The target is a DUF1284 domain-containing protein from Archaea, or possibly one domain of it: MRIRAHHLLCIQGFQGYGYSDVFIKHMATVIAQLHMNPEITITDSLDEICGACPHNDGQRCIKCGESVVRIDHTVLEMIHTSQGSSWHASDAIELTRSRFATMEDVNRVCGTCQWRKQCAFYMGIKKREEKEREKGS

The starting binder is a nanobody, numbered here sequentially along its chain: QVQLVESGGGLVQPGGSLRLSCAASRSSLSDYSVGWYRQAPGKERESVASHVFPRLIIYADSVKGRFTISRDNAKNTVYLQMNSLKPEDTAVYYCTTFRFYGFPFSWGQGTQVTVSS

Modelled complex:
Amino acid sequence: MRIRAHHLLCIQGFQGYGYSDVFIKHMATVIAQLHMNPEITITDSLDEICGACPHNDGQRCIKCGESVVRIDHTVLEMIHTSQGSSWHASDAIELTRSRFATMEDVNRVCGTCQWRKQCAFYMGIKKREEKEREKGS
Amino acid sequence: QVQLVESGGGLVQPGGSLRLSCAASRSSLSDYSVGWYRQAPGKERESVASHVFPRLIIYADSVKGRFTISRDNAKNTVYLQMNSLKPEDTAVYYCTTFRFYGFPFSWGQGTQVTVSS
Repeated sequence: MRIRAHHLLCIQGFQGYGYSDVFIKHMATVIAQLHMNPEITITDSLDEICGACPHNDGQRCIKCGESVVRIDHTVLEMIHTSQGSSWHASDAIELTRSRFATMEDVNRVCGTCQWRKQCAFYMGIKKREEKEREKGS
Repeated sequence: QVQLVESGGGLVQPGGSLRLSCAASRSSLSDYSVGWYRQAPGKERESVASHVFPRLIIYADSVKGRFTISRDNAKNTVYLQMNSLKPEDTAVYYCTTFRFYGFPFSWGQGTQVTVSS
């Protein structure tokens, strides 16, 4: 299964919000398949999730263009791997959790995402940092 | 770590019903997504029903309209109501849990469902 690098973060934050009902059901299906801990190929191009995206023209994402490739490369850099690498899904996801631990980290990739407020990954990190500031201050 | 125990399997005739339970311990399910999966002999394990926290429910096409996933947070238990059972539903049924921003792969031991005349 091909998963583009920044989608490794998005699958963790998915709460049933997205571009269309078709996309939302497809995203949930891909997540269910990932729970079988398959081998995945991390990519910087169209992937399994893009297959139901209304912004996919069959060659590239027409909404984000080159900026989606740039955030894929940012994720690849932060998890210290390259496009085309093979991982067990659980290992790749756990690595993203360790490398995207702060708001500074996650904002490098998700800082302009329209779904931030509906994203459990982004909001989970935000709420955790708020708790630590209250505790440590 | 969450510990899961499936129950409610058995032998049933075609057209019959069963209700599977997945009881969790050591942790609350209230913030977890849950899934029911099945594996028939000689086949790969497949997704049957998922409740993606907080409220998205997805069924496999082969069971849509016949199976219903639900949860009871007070009992820390997830259910799969299986109606209009067919011989092709014969499998070991597993439940699993995952967090919405973590990826813990917790599985139960499975419960056998056999649909036969």

The site centers on target helices bearing I24, K25, A32, L34, H35, M36, I93 and R97, with loop residues F14, Q15 and N37 alongside. The binder's CDR2 meets target F14, Q15, I24 and K25, its framework residues Y37, R45 and W107 gather around target M36, and its CDR3 reaches from target H35 to F121. Every structure and outcome here is computed, and none has been tested by experiment. Each step swaps residues in the template, the best design so far, and is judged against it.

The first step combines Y101N and F105L and is predicted to be neutral. Y101 lies against target R97 and F121, with a backbone hydrogen bond to R97, whereas the asparagine only grazes target Q12. L105 gives up the phenylalanine's contacts with target H35, N37 and S90. A new backbone hydrogen bond from binder G102 to target H35 may offset these losses. The template is unchanged.

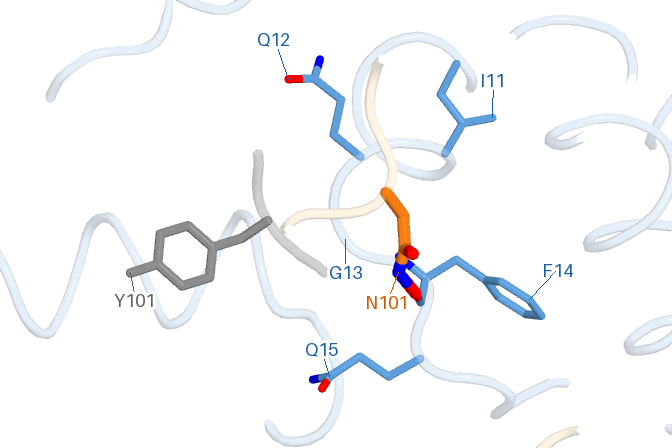
Y101N near target Q12 and Q15, with the old binder laid onto the new pose, the old side chain gray, the new one orange and target residues blue. Each close-up shows one of several predicted models, with close polar atoms joined by dashes; the description keeps to bonds found in a majority of the models.

With F98L and F100L, the modelled interaction gets stronger. F100 touches target A120, but L100 settles among target I11, Q12, I31, L34 and H35, a largely hydrophobic patch that plausibly suits a compact aliphatic side chain. L98 trades a ring contact with target H35 for a backbone hydrogen bond to it and contact with target A32. Either swap could be responsible, and both enter the template.

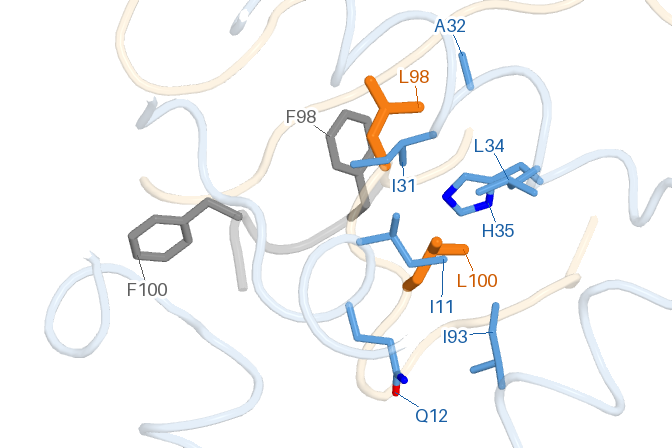
F98L and F100L among target I11, I31, A32, L34 and H35, with the old binder laid onto the new pose.

L98I, R99L and F105N together are computed to be unfavorable. The template uses L98 at target A32 and H35, R99 in a hydrogen bond to target Q15, and F105 against target H35, N37, S90 and I93. The variant cannot be placed reliably, so its contacts offer no explanation, and it is dropped.

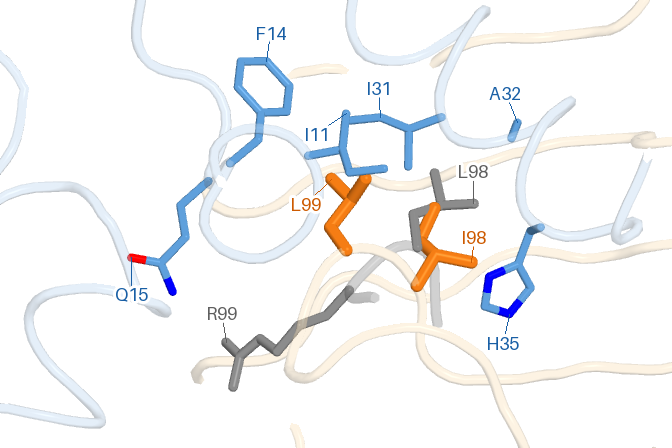
L98I and R99L near target Q15, A32 and H35.

For F53V, P54K and L100M, the predicted effect is negative. M100 keeps most of the leucine's neighbors and adds a backbone hydrogen bond to target R97, but loses target L34. V53 hardly reaches the target, much like the phenylalanine in this template, and position 54 stays out of contact. Binder V52 and L98 also leave target F14 and A32, respectively. No single cause emerges, and the template stands.

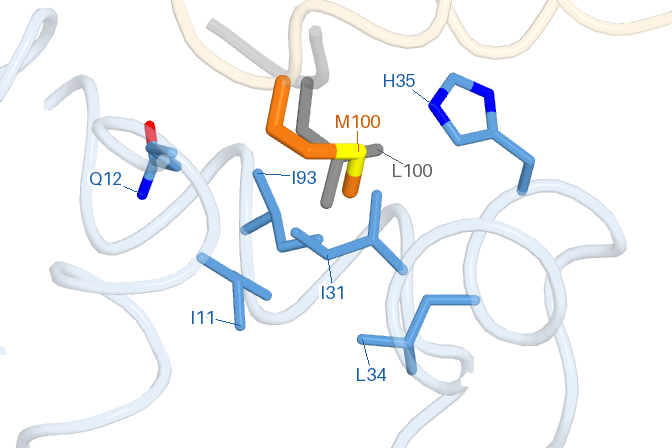
L100M among target I11, I31, L34 and H35.

The combination of T97L, L100T and Y101F comes out far behind in the prediction and is discarded. The pose is too uncertain to show what replaces the backbone hydrogen bond from T97 to target H35, or the contacts of Y101 with target Q12, F121 and G124. A small, polar threonine may fill the hydrophobic patch at position 100 poorly, although this step cannot isolate that effect.

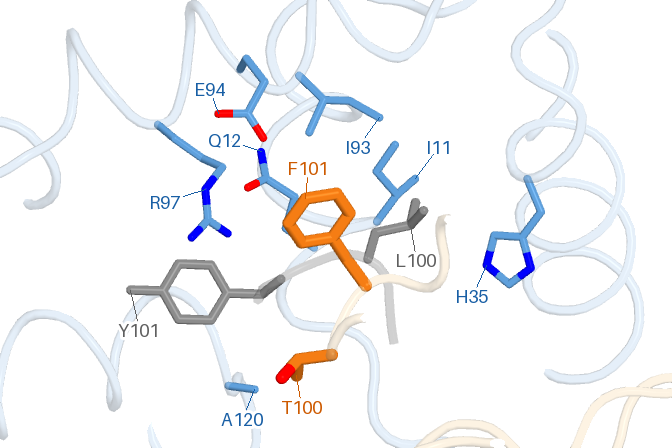
L100T and Y101F near target I11, Q12, H35 and R97.

V52F, P54G and T97S are jointly predicted to be beneficial. Where V52 touches target F14 and A28, the larger F52 covers A28 and I31 on the helix. S97 retains the backbone hydrogen bond to target H35. G54 makes no lasting contact, but neighboring F53 now rests against target F14, Q15 and G16, perhaps because replacing proline with glycine frees the backbone. All three swaps are carried forward.

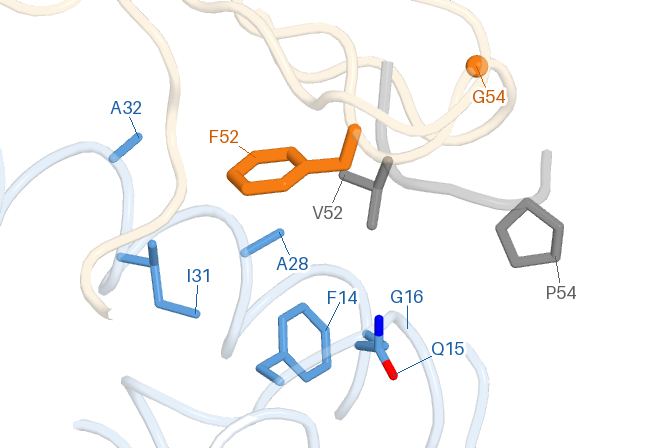
V52F and P54G near target F14, Q15, A28 and I31.

The single swap F105Y comes out ahead in the prediction. The tyrosine keeps target H35 and S90 while releasing N37 and I93, and its hydroxyl may suit this partly polar edge. The gain could also be indirect: binder R99 acquires a backbone hydrogen bond to target H35, and binder R45 and Y101 meet target M36 and R97, respectively. Y105 joins the template.

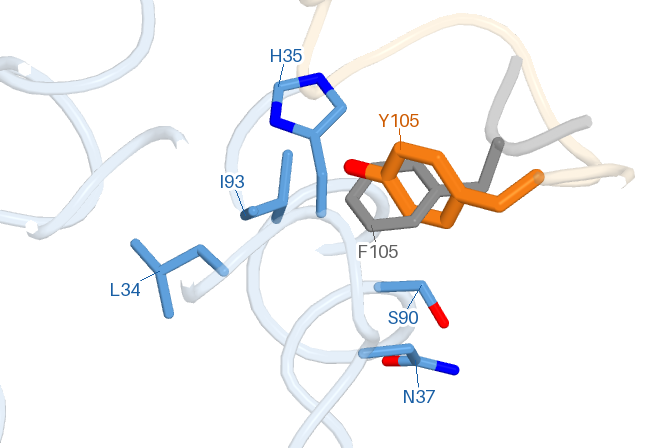
F105Y beside target H35, N37 and S90.

When F53N, L56I, I58V and F103Y are introduced, the modelled interaction gets weaker. N53 hydrogen-bonds to the backbone of target Q15 but loses F14 and G16. I56 keeps target I24 without F14, and V58 moves from target A28 to T29. Y103, replacing a ring that only brushes target E94, meets target H35, N37 and S90 and hydrogen-bonds to the H35 backbone. Thinner hydrophobic coverage by CDR2 may outweigh these additions, and none of the swaps is kept.

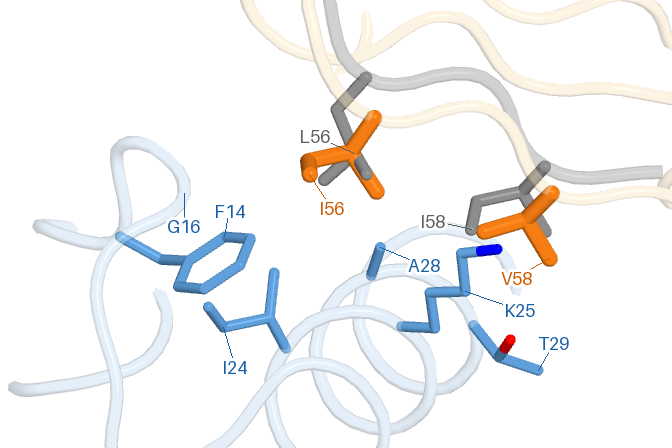
L56I and I58V near target F14, I24, A28 and T29.

S50L, R55Y, R99T and Y101P have a negative predicted effect. L50 improves on the serine's marginal contact with target A32, but Y55 loses the arginine's hydrogen bond to the target Q15 backbone, T99 loses the backbone bond to target H35, and P101 scarcely reaches target R97. The pose also shifts, drawing binder L100 off target I11 and I31. With several likely costs entangled, the set is rejected.

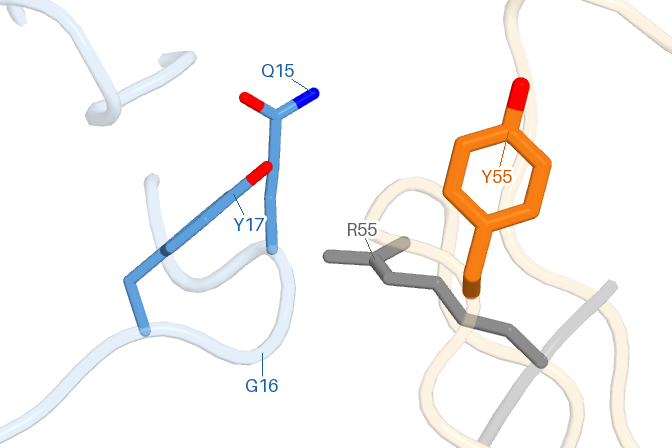
R55Y beside target Q15, G16 and Y17.

F53L alone is computed to be strongly unfavorable. The phenylalanine spans target F14, Q15 and G16, whereas leucine makes no persistent contact, and the backbone hydrogen bond from binder R99 to target H35 disappears too. Hydrophobicity alone seems insufficient here; the loop probably calls for a broad, flat ring, consistent with the earlier valine and asparagine variants. F53 stays.

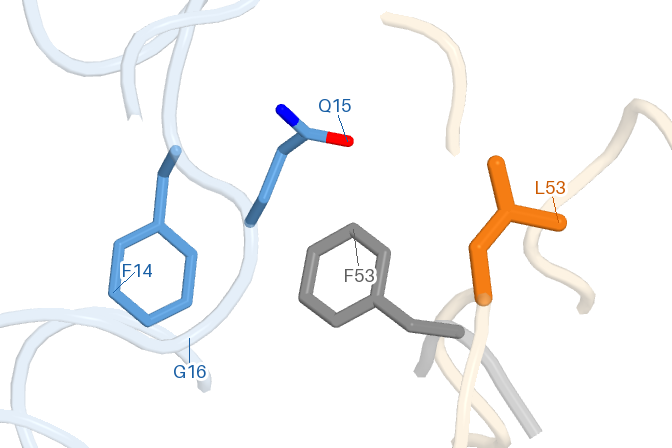
F53L facing target F14, Q15 and G16.

With L98V, L100F, G102A and F103Q, the modelled interaction gets much weaker. V98 still touches target H35 but lacks the backbone hydrogen bond, while A102 and Q103 make little or no contact. F100 abandons the leucine's place among target I11, I31, L34, H35 and I93 and merely skims Q12. Phenylalanine also lies outside this patch in the starting design, suggesting a poor fit, though the other swaps may share the cost. The template is retained.

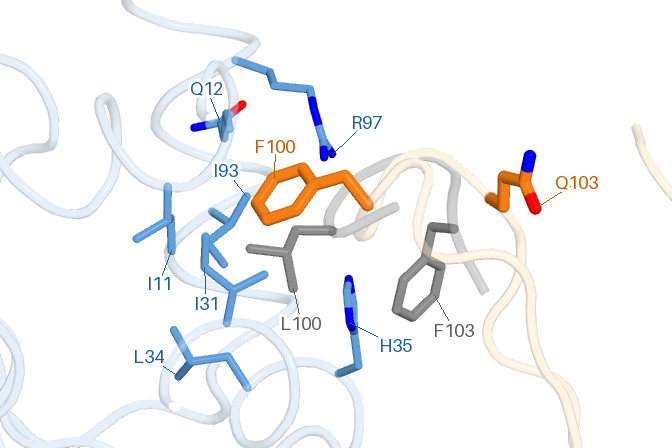
L100F and F103Q near target I11, I31, L34, I93 and R97.

I58A, on its own, is predicted to be strongly deleterious. Isoleucine rests on target A28, while alanine only just reaches target T29. Since A28 offers just a methyl group, the binder probably has to supply the bulk that closes this part of the interface. I58 is kept.

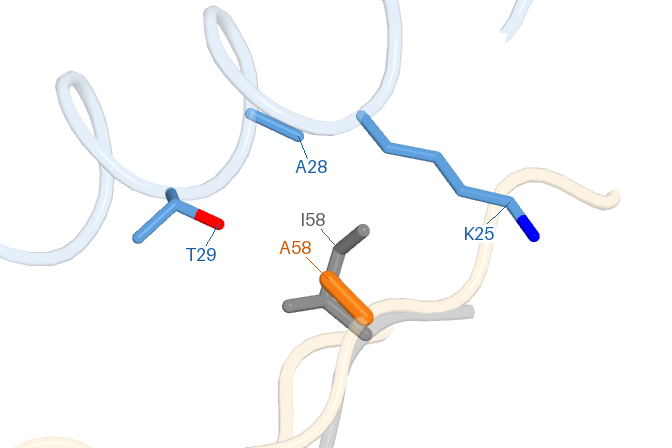
I58A opposite target K25, A28 and T29.

For S50G, S97R and L98F, the predicted effect is strongly negative. G50 and R97 in the binder lose the serines' faint contacts with target A32 and H35, respectively. F98 touches target H35, but the backbone hydrogen bonds to it from binder positions 98 and 99 both vanish, and binder L100 leaves target I11. The bulkier residues may displace CDR3 from the helix, and the swaps are set aside.

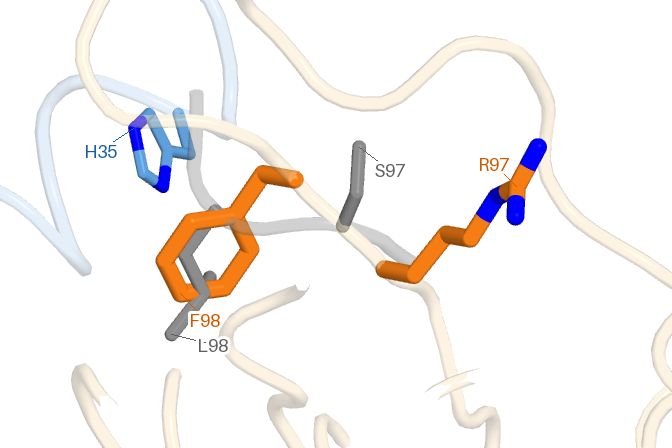
S97R and L98F near target H35.

L29I, S33N, G102P and F103Y together are computed to be favorable. The two CDR1 positions make no steady contact before or after, and P102 loses the glycine's marginal contact with target E94. Y103 hydrogen-bonds to target N37 and lies against N37 and S90, while binder Y101 gains target I93 and E94. Tyrosine suits this polar rim chemically, and proline may stiffen the loop. However, F103Y also appears in an earlier unfavorable combination, so it cannot be credited alone. All four swaps enter the template.

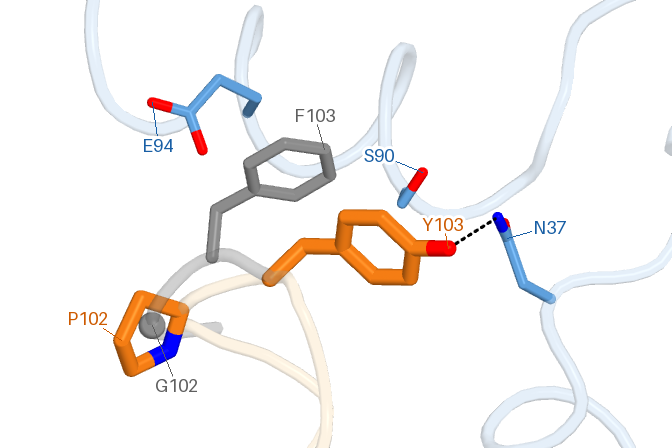
G102P and F103Y near target N37, S90 and E94.

S97L is predicted to be neutral. Leucine makes a backbone hydrogen bond to target H35, which the serine now only brushes, but binder Y101 loses target I93 and E94, and these changes may cancel. Leucine is thus tolerated in this template, hinting that the earlier setback involving T97L owes more to its companion swaps. S97 remains.

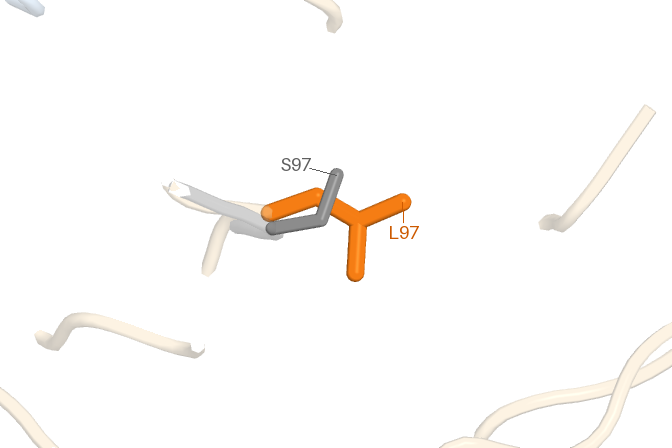
S97L, with no target residue close enough to be drawn.

The best design comes out far ahead of the start in the prediction, with a confidently modelled interface. It carries L29I, S33N, V52F, P54G, T97S, F98L, F100L, G102P, F103Y and F105Y: QVQLVESGGGLVQPGGSLRLSCAASRSSISDYNVGWYRQAPGKERESVASHFFGRLIIYADSVKGRFTISRDNAKNTVYLQMNSLKPEDTAVYYCTSLRLYPYPYSWGQGTQVTVSS

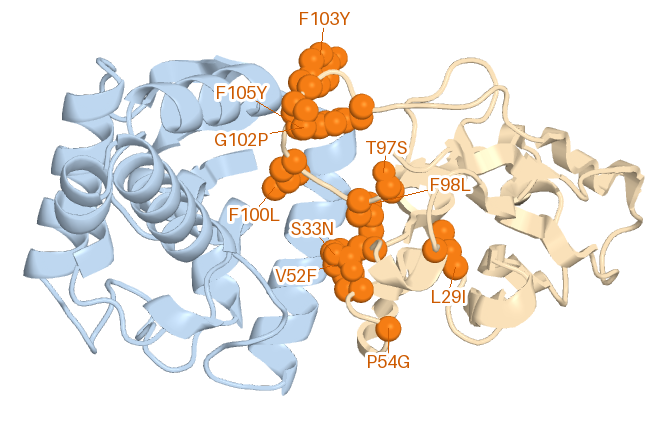
The whole final complex, with the target pale blue, the binder pale orange and the side chains that differ from the start as orange spheres.

For this target, the predictions favor a binder that surrounds the helix running from target I24 to M36. In CDR2, the clearest preferences are an aromatic ring at position 53, against target F14 to G16, and a substantial aliphatic side chain at 58, over target A28. F52 and L56 extend this hydrophobic cover. In CDR3, the favored designs have leucine at 98, beside target H35, and at 100, among target I11, I31, L34 and I93. Tyrosines line the more polar rim, with single-swap support at 105 and evidence only from combinations at 101 and 103. Target H35 is the hub, accepting contacts from framework Y37 and W107 and forming hydrogen bonds with binder T96 and the backbone of R99, while framework Y37 and R45 cover target M36. The predictions argue against shrinking positions 53 or 58 and, less directly, against phenylalanine at 98 or 100 and swaps that pull the CDR3 backbone away from target H35.